Improving a nanobody against an archaeal methyltransferase domain protein

The target is a methyltransferase type 11 domain-containing protein from Archaea: MSKLEIGSGNKPKEGYLHFDIRNNVNADVVGDAKNLPFKDEEFSEVYSRFFLEHLFRKDAKIALREMYRVLKKEGTLEIIVPNIACFCKLFLNESGQKKEWALNKIYGFENYAEDHHYFGYDEETLKNFLIETGFREIERVKTEEQYLYLRAIK

The starting nanobody, numbered sequentially along its chain: QVQLVESGGGLVQAGGSLRLSCAASGSTFSTYNMGWYRQAPGKERELVAAINNNGQTAYADSVKGRFTISRDNAKNTVYLQMNSLKPEDTAVYYCNFFYRRLRGGEWETEDYWGKGTPVTVSS

Co-folded model of the target and the binder:
């Protein structure tokens, strides 16, 4: 049973097939997730960590449809993004380095073009995107305030 | 009708290298997604590497850093360079070309498989 990791970066998940989006610095990184090179219902699990927020809203919805497409029926998606609600509160309530850190979590780091965040998520927004895509049994599997860690079933 | 022909398989000692090729006839090669699958005796077929039409790649954890997938659109060919081969890489390797498009409100899929090329890695 094959398991897919999208956006592997520097922390690849062991035992997963890794789709590496960062190897082509001259390509439109956003467009790569919109055409996954996998067949329908190929994977039992899809894992996406700190990836979706790097896509514009429209493109993020297309990427979610691709994740849904490549999952088997009853397959699971685990998706992790920064919780914009948390970092907005930190920005308003903190100063100095903590305020700057909150801005970096809202907008992304500026070291590389692919580090920018082009859309922000709170729990309701991400759940609604997943529902719209066709996922069911959507739950937040960890309660850390800084990150949305959702699990969904195809 | 697209036909796929794999070549480059064979017997190699552990630590060695092989380069698999898969050529397609009569198609618009640049629109396909391509992959290499393998099937060892008694095991299910598994995806080893894939490449989309934009050149982005994916690799199974067991081969990442050792195998490289590439494509040559002018020759309608996909390649798998296999370095640092291990006995666990012994399998029949299959290439796959596929394409999906929306036509008249319905998704159409073109899905083609090669016949496979055996690879044996000895100790």
């Amino acid at each position: 049973m094959s398991k897919l990791e999208i956006g592997s970066g520097n922390k690849p998940k062991e035992g997963y097939l890794h789709f590496d989006i960062r190897n082509n610095v001259n390509a439109d990184v956003v467009g790569d997730a919109k055409n996954l090179p996998f067949k329908d219902e190929e994977f039992s699990e899809v894992y996406s960590r700190f990836f979706l927020e790097h896509l514009f809203r429209k493109d993020a919805k297309i990427a979610l449809r691709e994740m849904y497409r490549v999952l088997k029926k009853e397959g699971t998606l685990e998706i992790i993004v920064p919780n914009i609600a948390c970092f907005c509160k930190l920005f308003l309530n903190e100063s100095g380095q903590k305020k700057e850190w909150a801005l970096n979590k809202i907008y992304g780091f500026e070291n590389y073009a692919e580090d920018h965040h082009y859309f922000g998520y709170d729990e309701e927004t991400l759940k609604n995107f997943l529902i719209e895509t066709g996922f069911r049994e959507i739950e937040r599997v960890k309660t850390e305030e800084q990150y949305l860690y959702l699990r969904a079933i195809k | 009708q697209v036909q796929l022909v794999e070549s480059g398989g064979g017997l190699v000692q552990a630590g060695g290298s092989l380069r698999l090729s898969c050529a397609a006839s009569g198609s618009t090669f640049s629109t396909y997604n391509m992959g290499w699958y393998r099937q060892a005796p008694g095991k299910e077929r598994e995806l080893v590497a894939a490449i989309n039409n934009n050149g982005q790649t994916a690799y199974a954890d067991s081969v990442k850093g050792r195998f490289t997938i590439s494509r040559d659109n002018a020759k309608n060919t996909v390649y798998l360079q296999m370095n640092s081969l291990k006995p666990e890489d012994t399998a029949v390797y299959y290439c796959n070309f596929f394409y999906r498009r929306l036509r008249g409100g319905e998704w159409e899929t073109e899905d083609y498989w090669g016949k496979g090329t055996p690879v044996t890695v000895s100790s």

All structures and effects described here come from computation, and none has been confirmed by experiment.

Problem: With the starting nanobody as the template, what happens when Asn96 in CDR3 is mutated to His?

Solution: The mutation is expected to reduce affinity, and the template stays. Asn96 only grazes target Lys39, and the variant has no reliable docked position. The ring may be too bulky here, but so faint a contact explains little.

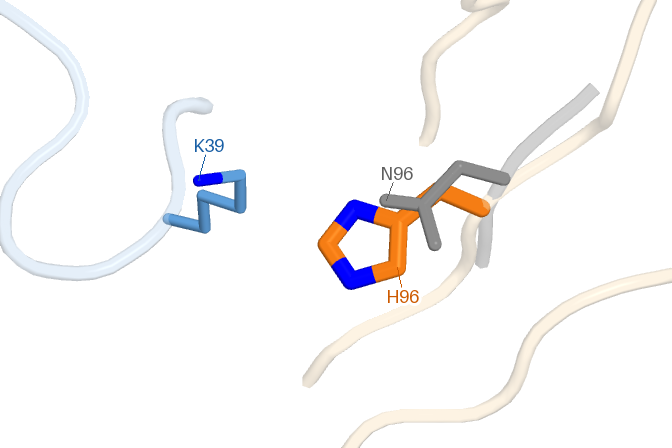
Asn96 to His near target Lys39, with the old side chain gray, the new one orange and target residues blue. Dashes in these pictures mark polar contacts in a single prediction; a bond that most other predictions lack is treated as absent in the text.

Problem: What about Glu110 to Tyr, also in CDR3?

Solution: This too is expected to reduce affinity and is dropped. Glu110 has no lasting contact with the target, yet the variant cannot be placed with confidence. The contacts do not say why.

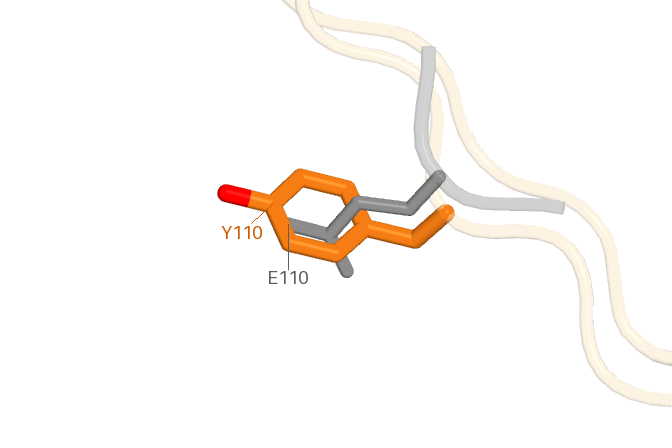
Glu110 to Tyr, with no target residue near enough to draw.

Problem: How does the nanobody respond to Asn33 to Ile in CDR1, together with Asn54 to Thr, Gln56 to Ile and Thr57 to Phe in CDR2?

Solution: The set is expected to enhance affinity and becomes the template. Ile33 gives up a hydrogen bond to target Asn35 but lies against target Phe38 as well as Pro37. Ile56 loses a hydrogen bond to target Asp32, still touches that residue and Phe19, and reaches Pro37. Position 54 moves from skimming target Gly31 and Asp32 to skimming Asn35. As the nanobody shifts, position 57 trades a backbone hydrogen bond with target Asp20 for a backbone hydrogen bond and packing with Asn24. Covering the target's nonpolar Pro37 and Phe38 plausibly repays the lost bonds, though no single mutation can take the credit.

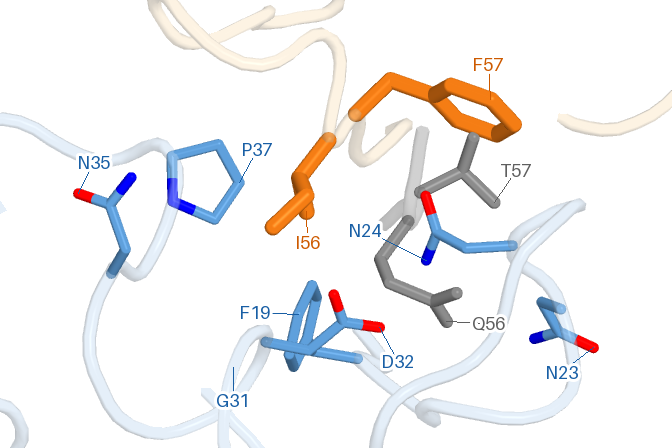
Gln56 to Ile and Thr57 to Phe, with target Phe19, Asn24, Asp32 and Pro37.

Problem: What follows from Asn52 to Asp in CDR2?

Solution: It is expected to reduce affinity sharply, so Asn52 stays. Asn52 hydrogen bonds to the backbone of target Asn35 and rests on Pro37, whereas the variant finds no dependable position. Aspartate has nearly the same shape, but it is charged and its side chain cannot donate a hydrogen bond, which is probably what this site needs.

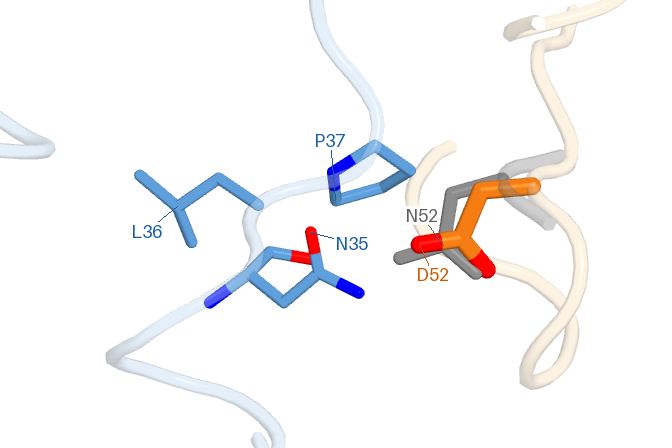
Asn52 to Asp laid onto the template's pose, beside target Asn35, Leu36 and Pro37.

Problem: Suppose Ile33 becomes Ser and Ile56 returns to Gln. What is the effect?

Solution: We expect the pair to reduce affinity, and the template is unchanged. Ser33 keeps target Pro37 but loses Phe38, while Gln56 keeps target Phe19 and Asp32 but loses Pro37. The nanobody shifts, and its Phe57 leaves target Asn24. Thinner nonpolar cover over the target is a likely cause, though the two mutations cannot be separated.

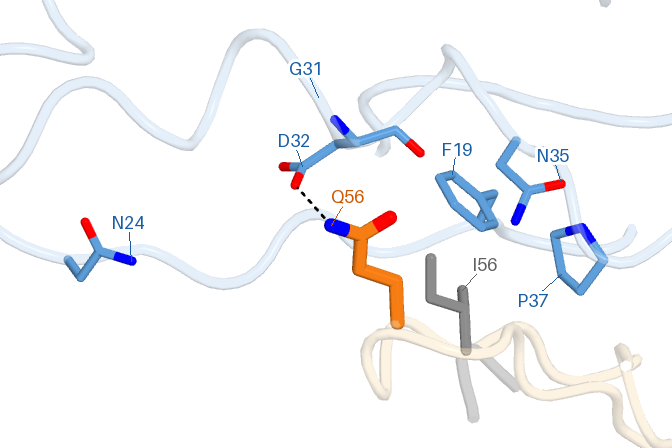
Ile56 to Gln, with target Phe19, Asp32 and Pro37.

Problem: And if the same positions take Ile33 to Leu and Ile56 to Arg?

Solution: Affinity is expected to stay about the same, so the template keeps both isoleucines. Leu33 holds target Pro37 and Phe38 and adds Lys39. Arg56 leaves target Phe19 and Pro37 but forms a salt bridge with Asp32, and the nanobody's Phe57 again loses target Asn24. Leucine seems to preserve the nonpolar cover, and the charge pair may offset the lost packing.

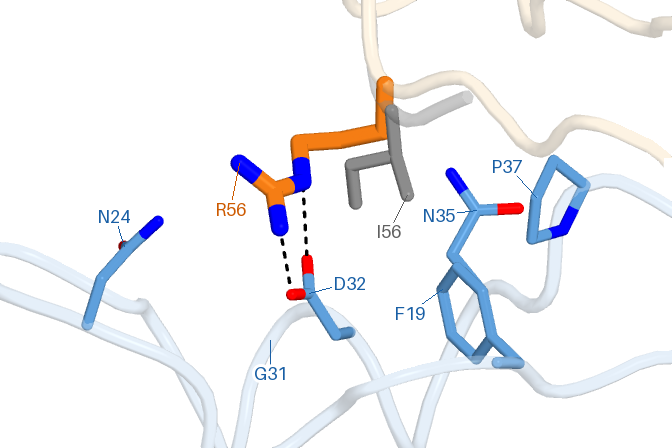
Ile56 to Arg, with target Phe19, Asp32 and Pro37.

Problem: What do Tyr59 to Phe in CDR2 and Thr109 to Ile in CDR3 do together?

Solution: They are expected to reduce affinity greatly and are discarded. Tyr59 only brushes target Leu17 and His18, and Thr109 brushes target Asp40. Each mutation removes a hydroxyl, and the variant has no trustworthy placement. These marginal contacts explain neither the size of the loss nor which mutation causes it.

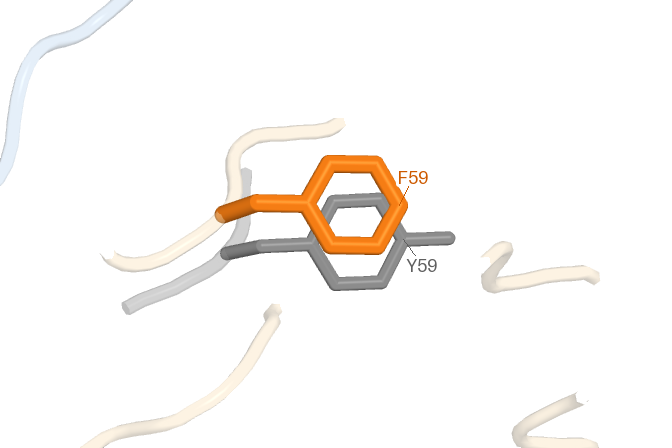
Tyr59 to Phe, with no target residue within drawing range.

Problem: How does Thr54 to Glu in CDR2 fare?

Solution: This mutation is expected to enhance affinity and joins the template. Thr54 hardly reaches target Asn35, but Glu54 hydrogen bonds to it, and the nanobody's Phe57 gains contact with target Asn23. The longer side chain probably spans the gap, letting its carboxylate accept a bond from the target's amide.

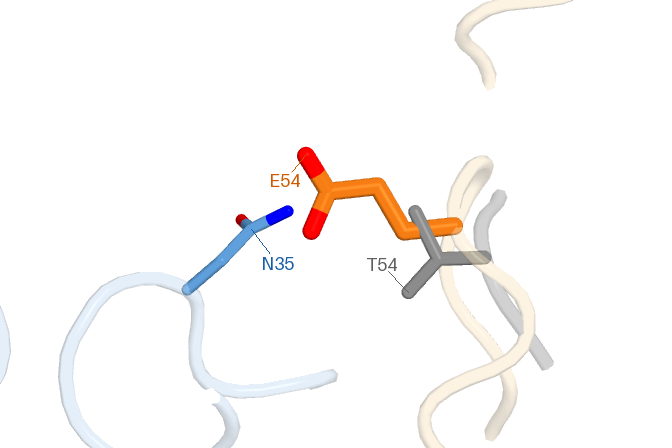
Thr54 to Glu beside target Asn35.

Problem: What comes of Ala58 to Gly, further along CDR2?

Solution: The step is expected to reduce affinity severely, and Ala58 remains. Its methyl group sits against target Phe19 and Phe38, whereas glycine only skims target Pro37 and Phe38. New contacts, including a salt bridge from the nanobody's Lys64 to target Asp20, do not compensate. Removing the methyl probably leaves a gap by the two rings and may loosen the backbone.

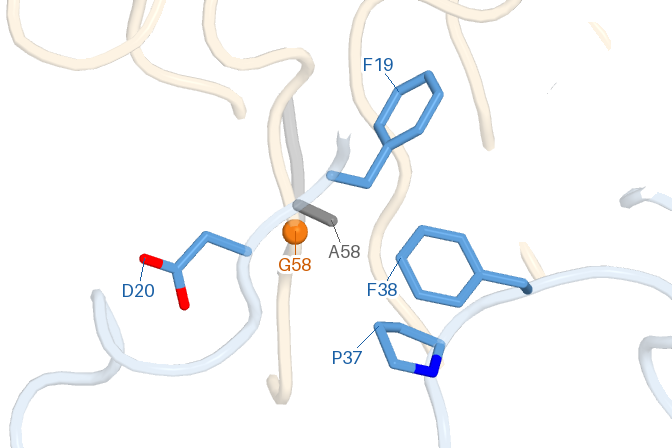
Ala58 to Gly, with target Phe19, Pro37 and Phe38.

Problem: What does Ile56 to Trp do?

Solution: Tryptophan is expected to reduce affinity by a wide margin and is not kept. Ile56 touches target Asp32 and Pro37, while Trp56 lies on Gly31 and Asp32. The nanobody's Asp61 also loses its hydrogen bond to target His18. The variant with Arg56 left Pro37 without a net cost, so the trouble may be a broad, rigid ring that fits poorly and offers no salt bridge in return.

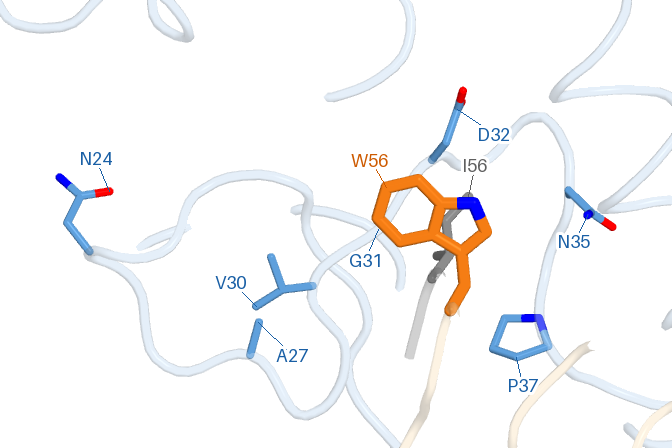
Ile56 to Trp, with target Gly31, Asp32 and Pro37.

Problem: How much does Asn53 to Ser in CDR2 matter?

Solution: It is expected to reduce affinity, so the template retains Asn53. Asparagine lightly touches target Asn35, and serine makes no persistent contact. The nanobody's Phe57 also comes away from target Asn23 and Asn24, which suggests that Asn53 helps position the loop.

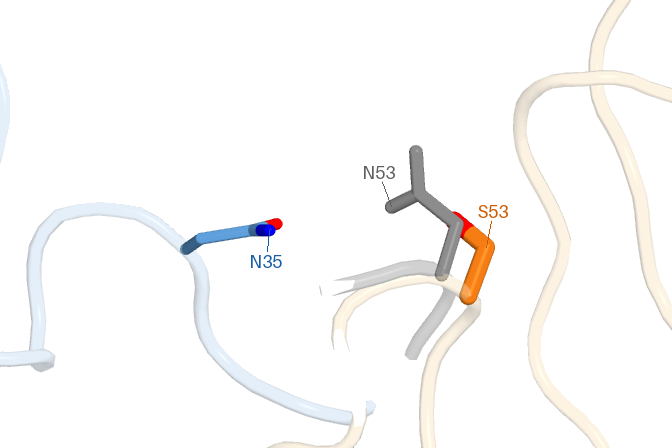
Asn53 to Ser near target Asn35.

Problem: What results from pairing Tyr59 to His with Glu106 to Arg in CDR3?

Solution: Together they are expected to enhance affinity, and both enter the template. Tyr59 grazes target His18, and His59 grazes Phe19 and Asp20 as well. Position 106 has no regular target contact before or after, and the nanobody's Phe57 loses target Asn24. The contacts give no clear reason for the gain, and either mutation could be responsible.

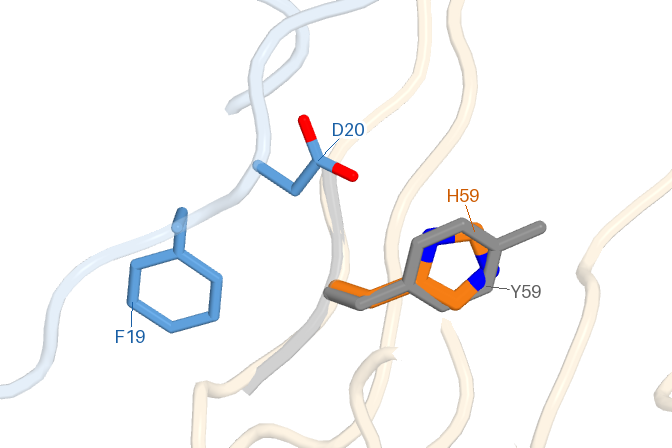
Tyr59 to His beside target Phe19 and Asp20.

Problem: What if Ile33 to Ser, Glu54 to Ala, Ile56 to Gln and Phe57 to Thr are made at once?

Solution: This combination is expected to reduce affinity and is set aside. Ser33 keeps only target Pro37, losing Phe38 and Lys39. Ala54 cannot hydrogen bond to target Asn35, and Gln56 moves from target Asp32 and Pro37 to Phe19 and Asn24. As the nanobody shifts, Thr57 regains the backbone bond with target Asp20 in place of packing on Asn23. That bond apparently cannot repay the combined losses.

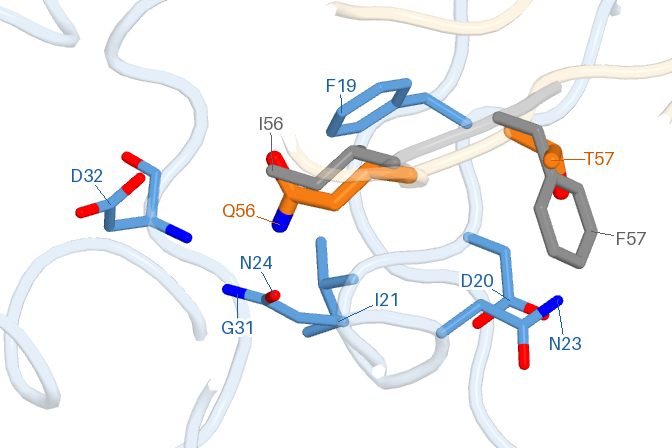
Ile56 to Gln and Phe57 to Thr, with the old binder laid onto the new pose near target Phe19, Asp20, Asn23 and Asp32.

Problem: How does the design take Ala58 to Asp?

Solution: Aspartate is expected to reduce affinity drastically, and alanine stays. The variant has no reliable docked position. A carboxylate where the methyl meets target Phe19 and Phe38 would probably be crowded and cut off from water. Taken with glycine, this points to a small nonpolar site.

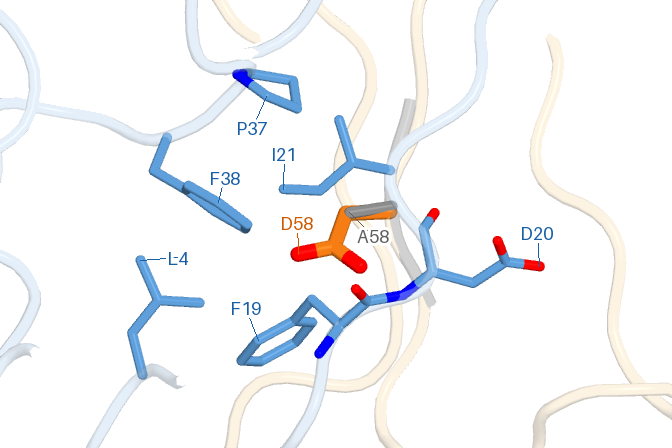
Ala58 to Asp laid onto the template's pose, with target Phe19, Asp20 and Phe38.

Problem: What is the effect of Asn52 to Thr combined with Phe98 to Lys in CDR3?

Solution: The pair is expected to reduce affinity steeply and is not adopted. In the template, Asn52 bonds to the backbone of target Asn35, and Phe98 lies against target Lys39 and Asp40. The variant cannot be confidently placed. Threonine may be too short to make the bond, and lysine would replace a flat ring with a positive charge near target Lys39. Either could be the cause.

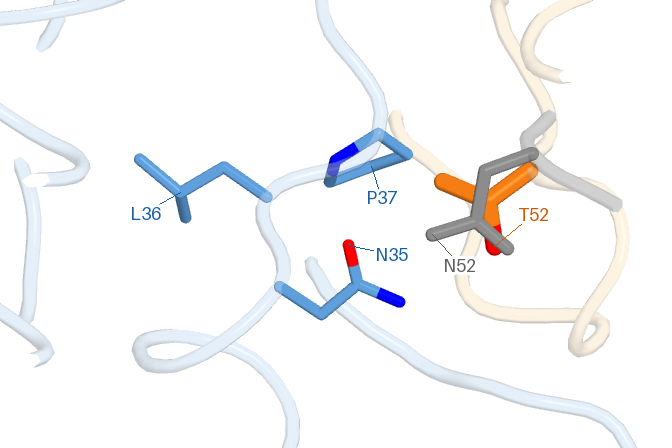
Asn52 to Thr laid onto the template's pose, beside target Asn35, Leu36 and Pro37.

Problem: Where does Ala50 to Ile in CDR2 lead?

Solution: We expect it to reduce affinity markedly, so Ala50 is kept. Alanine just touches target Pro37. Isoleucine presses on target Phe38, but the nanobody shifts: its Ile33 loses Phe38, and its Asn52 loses both target Pro37 and the bond to Asn35. A new salt bridge from the nanobody's Arg100 to target Glu66 does not rescue it. The larger side chain seems to wedge its neighbours away from their partners.

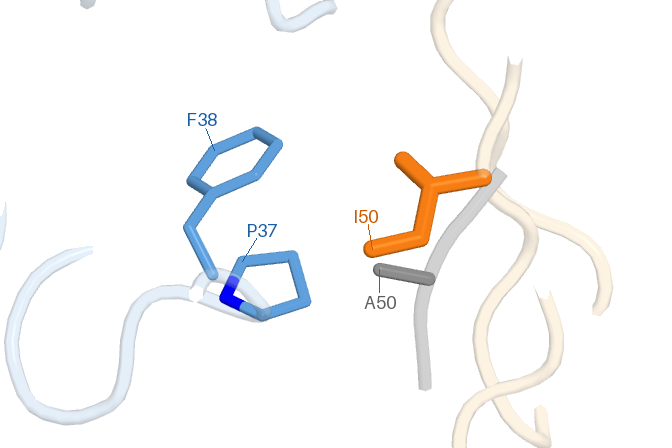
Ala50 to Ile beside target Pro37 and Phe38.

Problem: What happens with Ile51 to Thr, Asn52 to Asp and Gly55 to Ser in CDR2, plus Arg100 to Ser in CDR3?

Solution: These are expected to reduce affinity heavily, and the template stands. Positions 51 and 55 lose faint contacts with target Pro37 and Asn23. The nanobody docks differently, with Asp52 bonding to target Trp101 instead of Asn35, and Ser100 bonding to target Glu145 where arginine had a salt bridge with Asp40. Asp52 was very damaging alone and may be enough to explain this, so the cost of losing Arg100 is unknown.

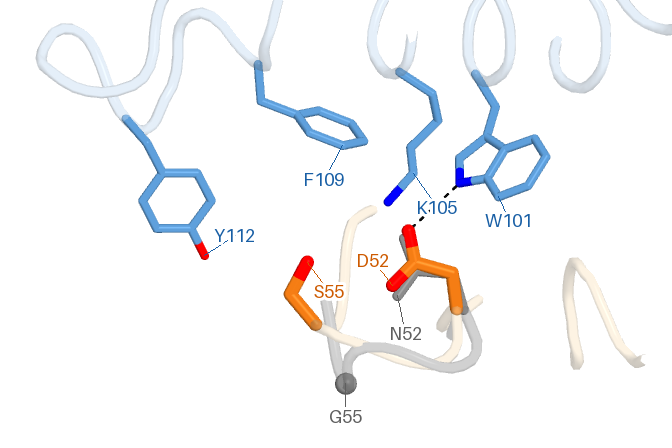
Asn52 to Asp and Gly55 to Ser, with the old binder laid onto the new pose near target Trp101, Lys105, Phe109 and Tyr112.

The best design is the template carrying Asn33 to Ile, Asn54 to Glu (by way of Thr), Gln56 to Ile, Thr57 to Phe, Tyr59 to His and Glu106 to Arg. It has a confidently predicted interface and is expected to bind far more strongly than the starting nanobody.

Its sequence is: QVQLVESGGGLVQAGGSLRLSCAASGSTFSTYIMGWYRQAPGKERELVAAINNEGIFAHADSVKGRFTISRDNAKNTVYLQMNSLKPEDTAVYYCNFFYRRLRGGRWETEDYWGKGTPVTVSS

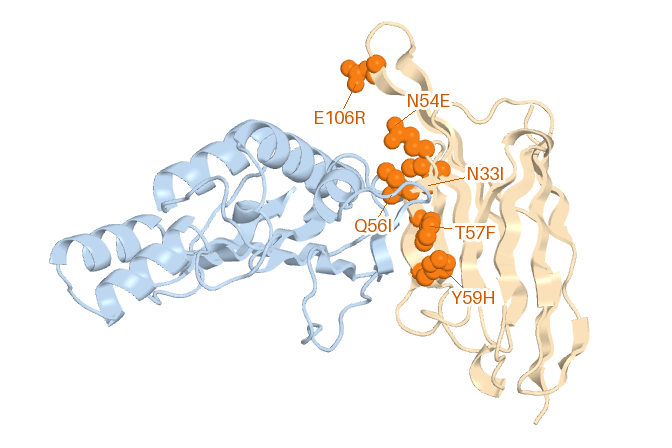
The whole final complex, with the target pale blue, the nanobody pale orange and side chains that differ from the start as orange spheres.

The predictions favor a binder that closely covers the target's nonpolar Phe19, Pro37 and Phe38. On the nanobody, that means Ile or perhaps Leu at 33, alanine at 50 and 58, and Ile at 56, where Arg paired with target Asp32 also appears tolerable. They favor precise polar partners for target Asn35: Asn52 for its backbone and Glu54 for a further hydrogen bond, with Asn53 retained between them.

Around this centre, the best design sets Phe57 on target Asn23 and Phe98 on target Lys39 and Asp40. Its Arg100 forms a salt bridge with target Asp40, and its Asp111 and Asn96 engage target Lys39. In the framework, Tyr37 and Asp61 hydrogen bond to target Glu42 and His18. Most of these supporting residues were not tested singly.

The predictions argue against aspartate at nanobody positions 52 and 58, glycine at 58, bulky replacements such as Ile50 or Trp56, and making 33 and 56 polar together. They also call for caution at positions such as 96 and 110, where little or no contact with the target does not make a mutation harmless.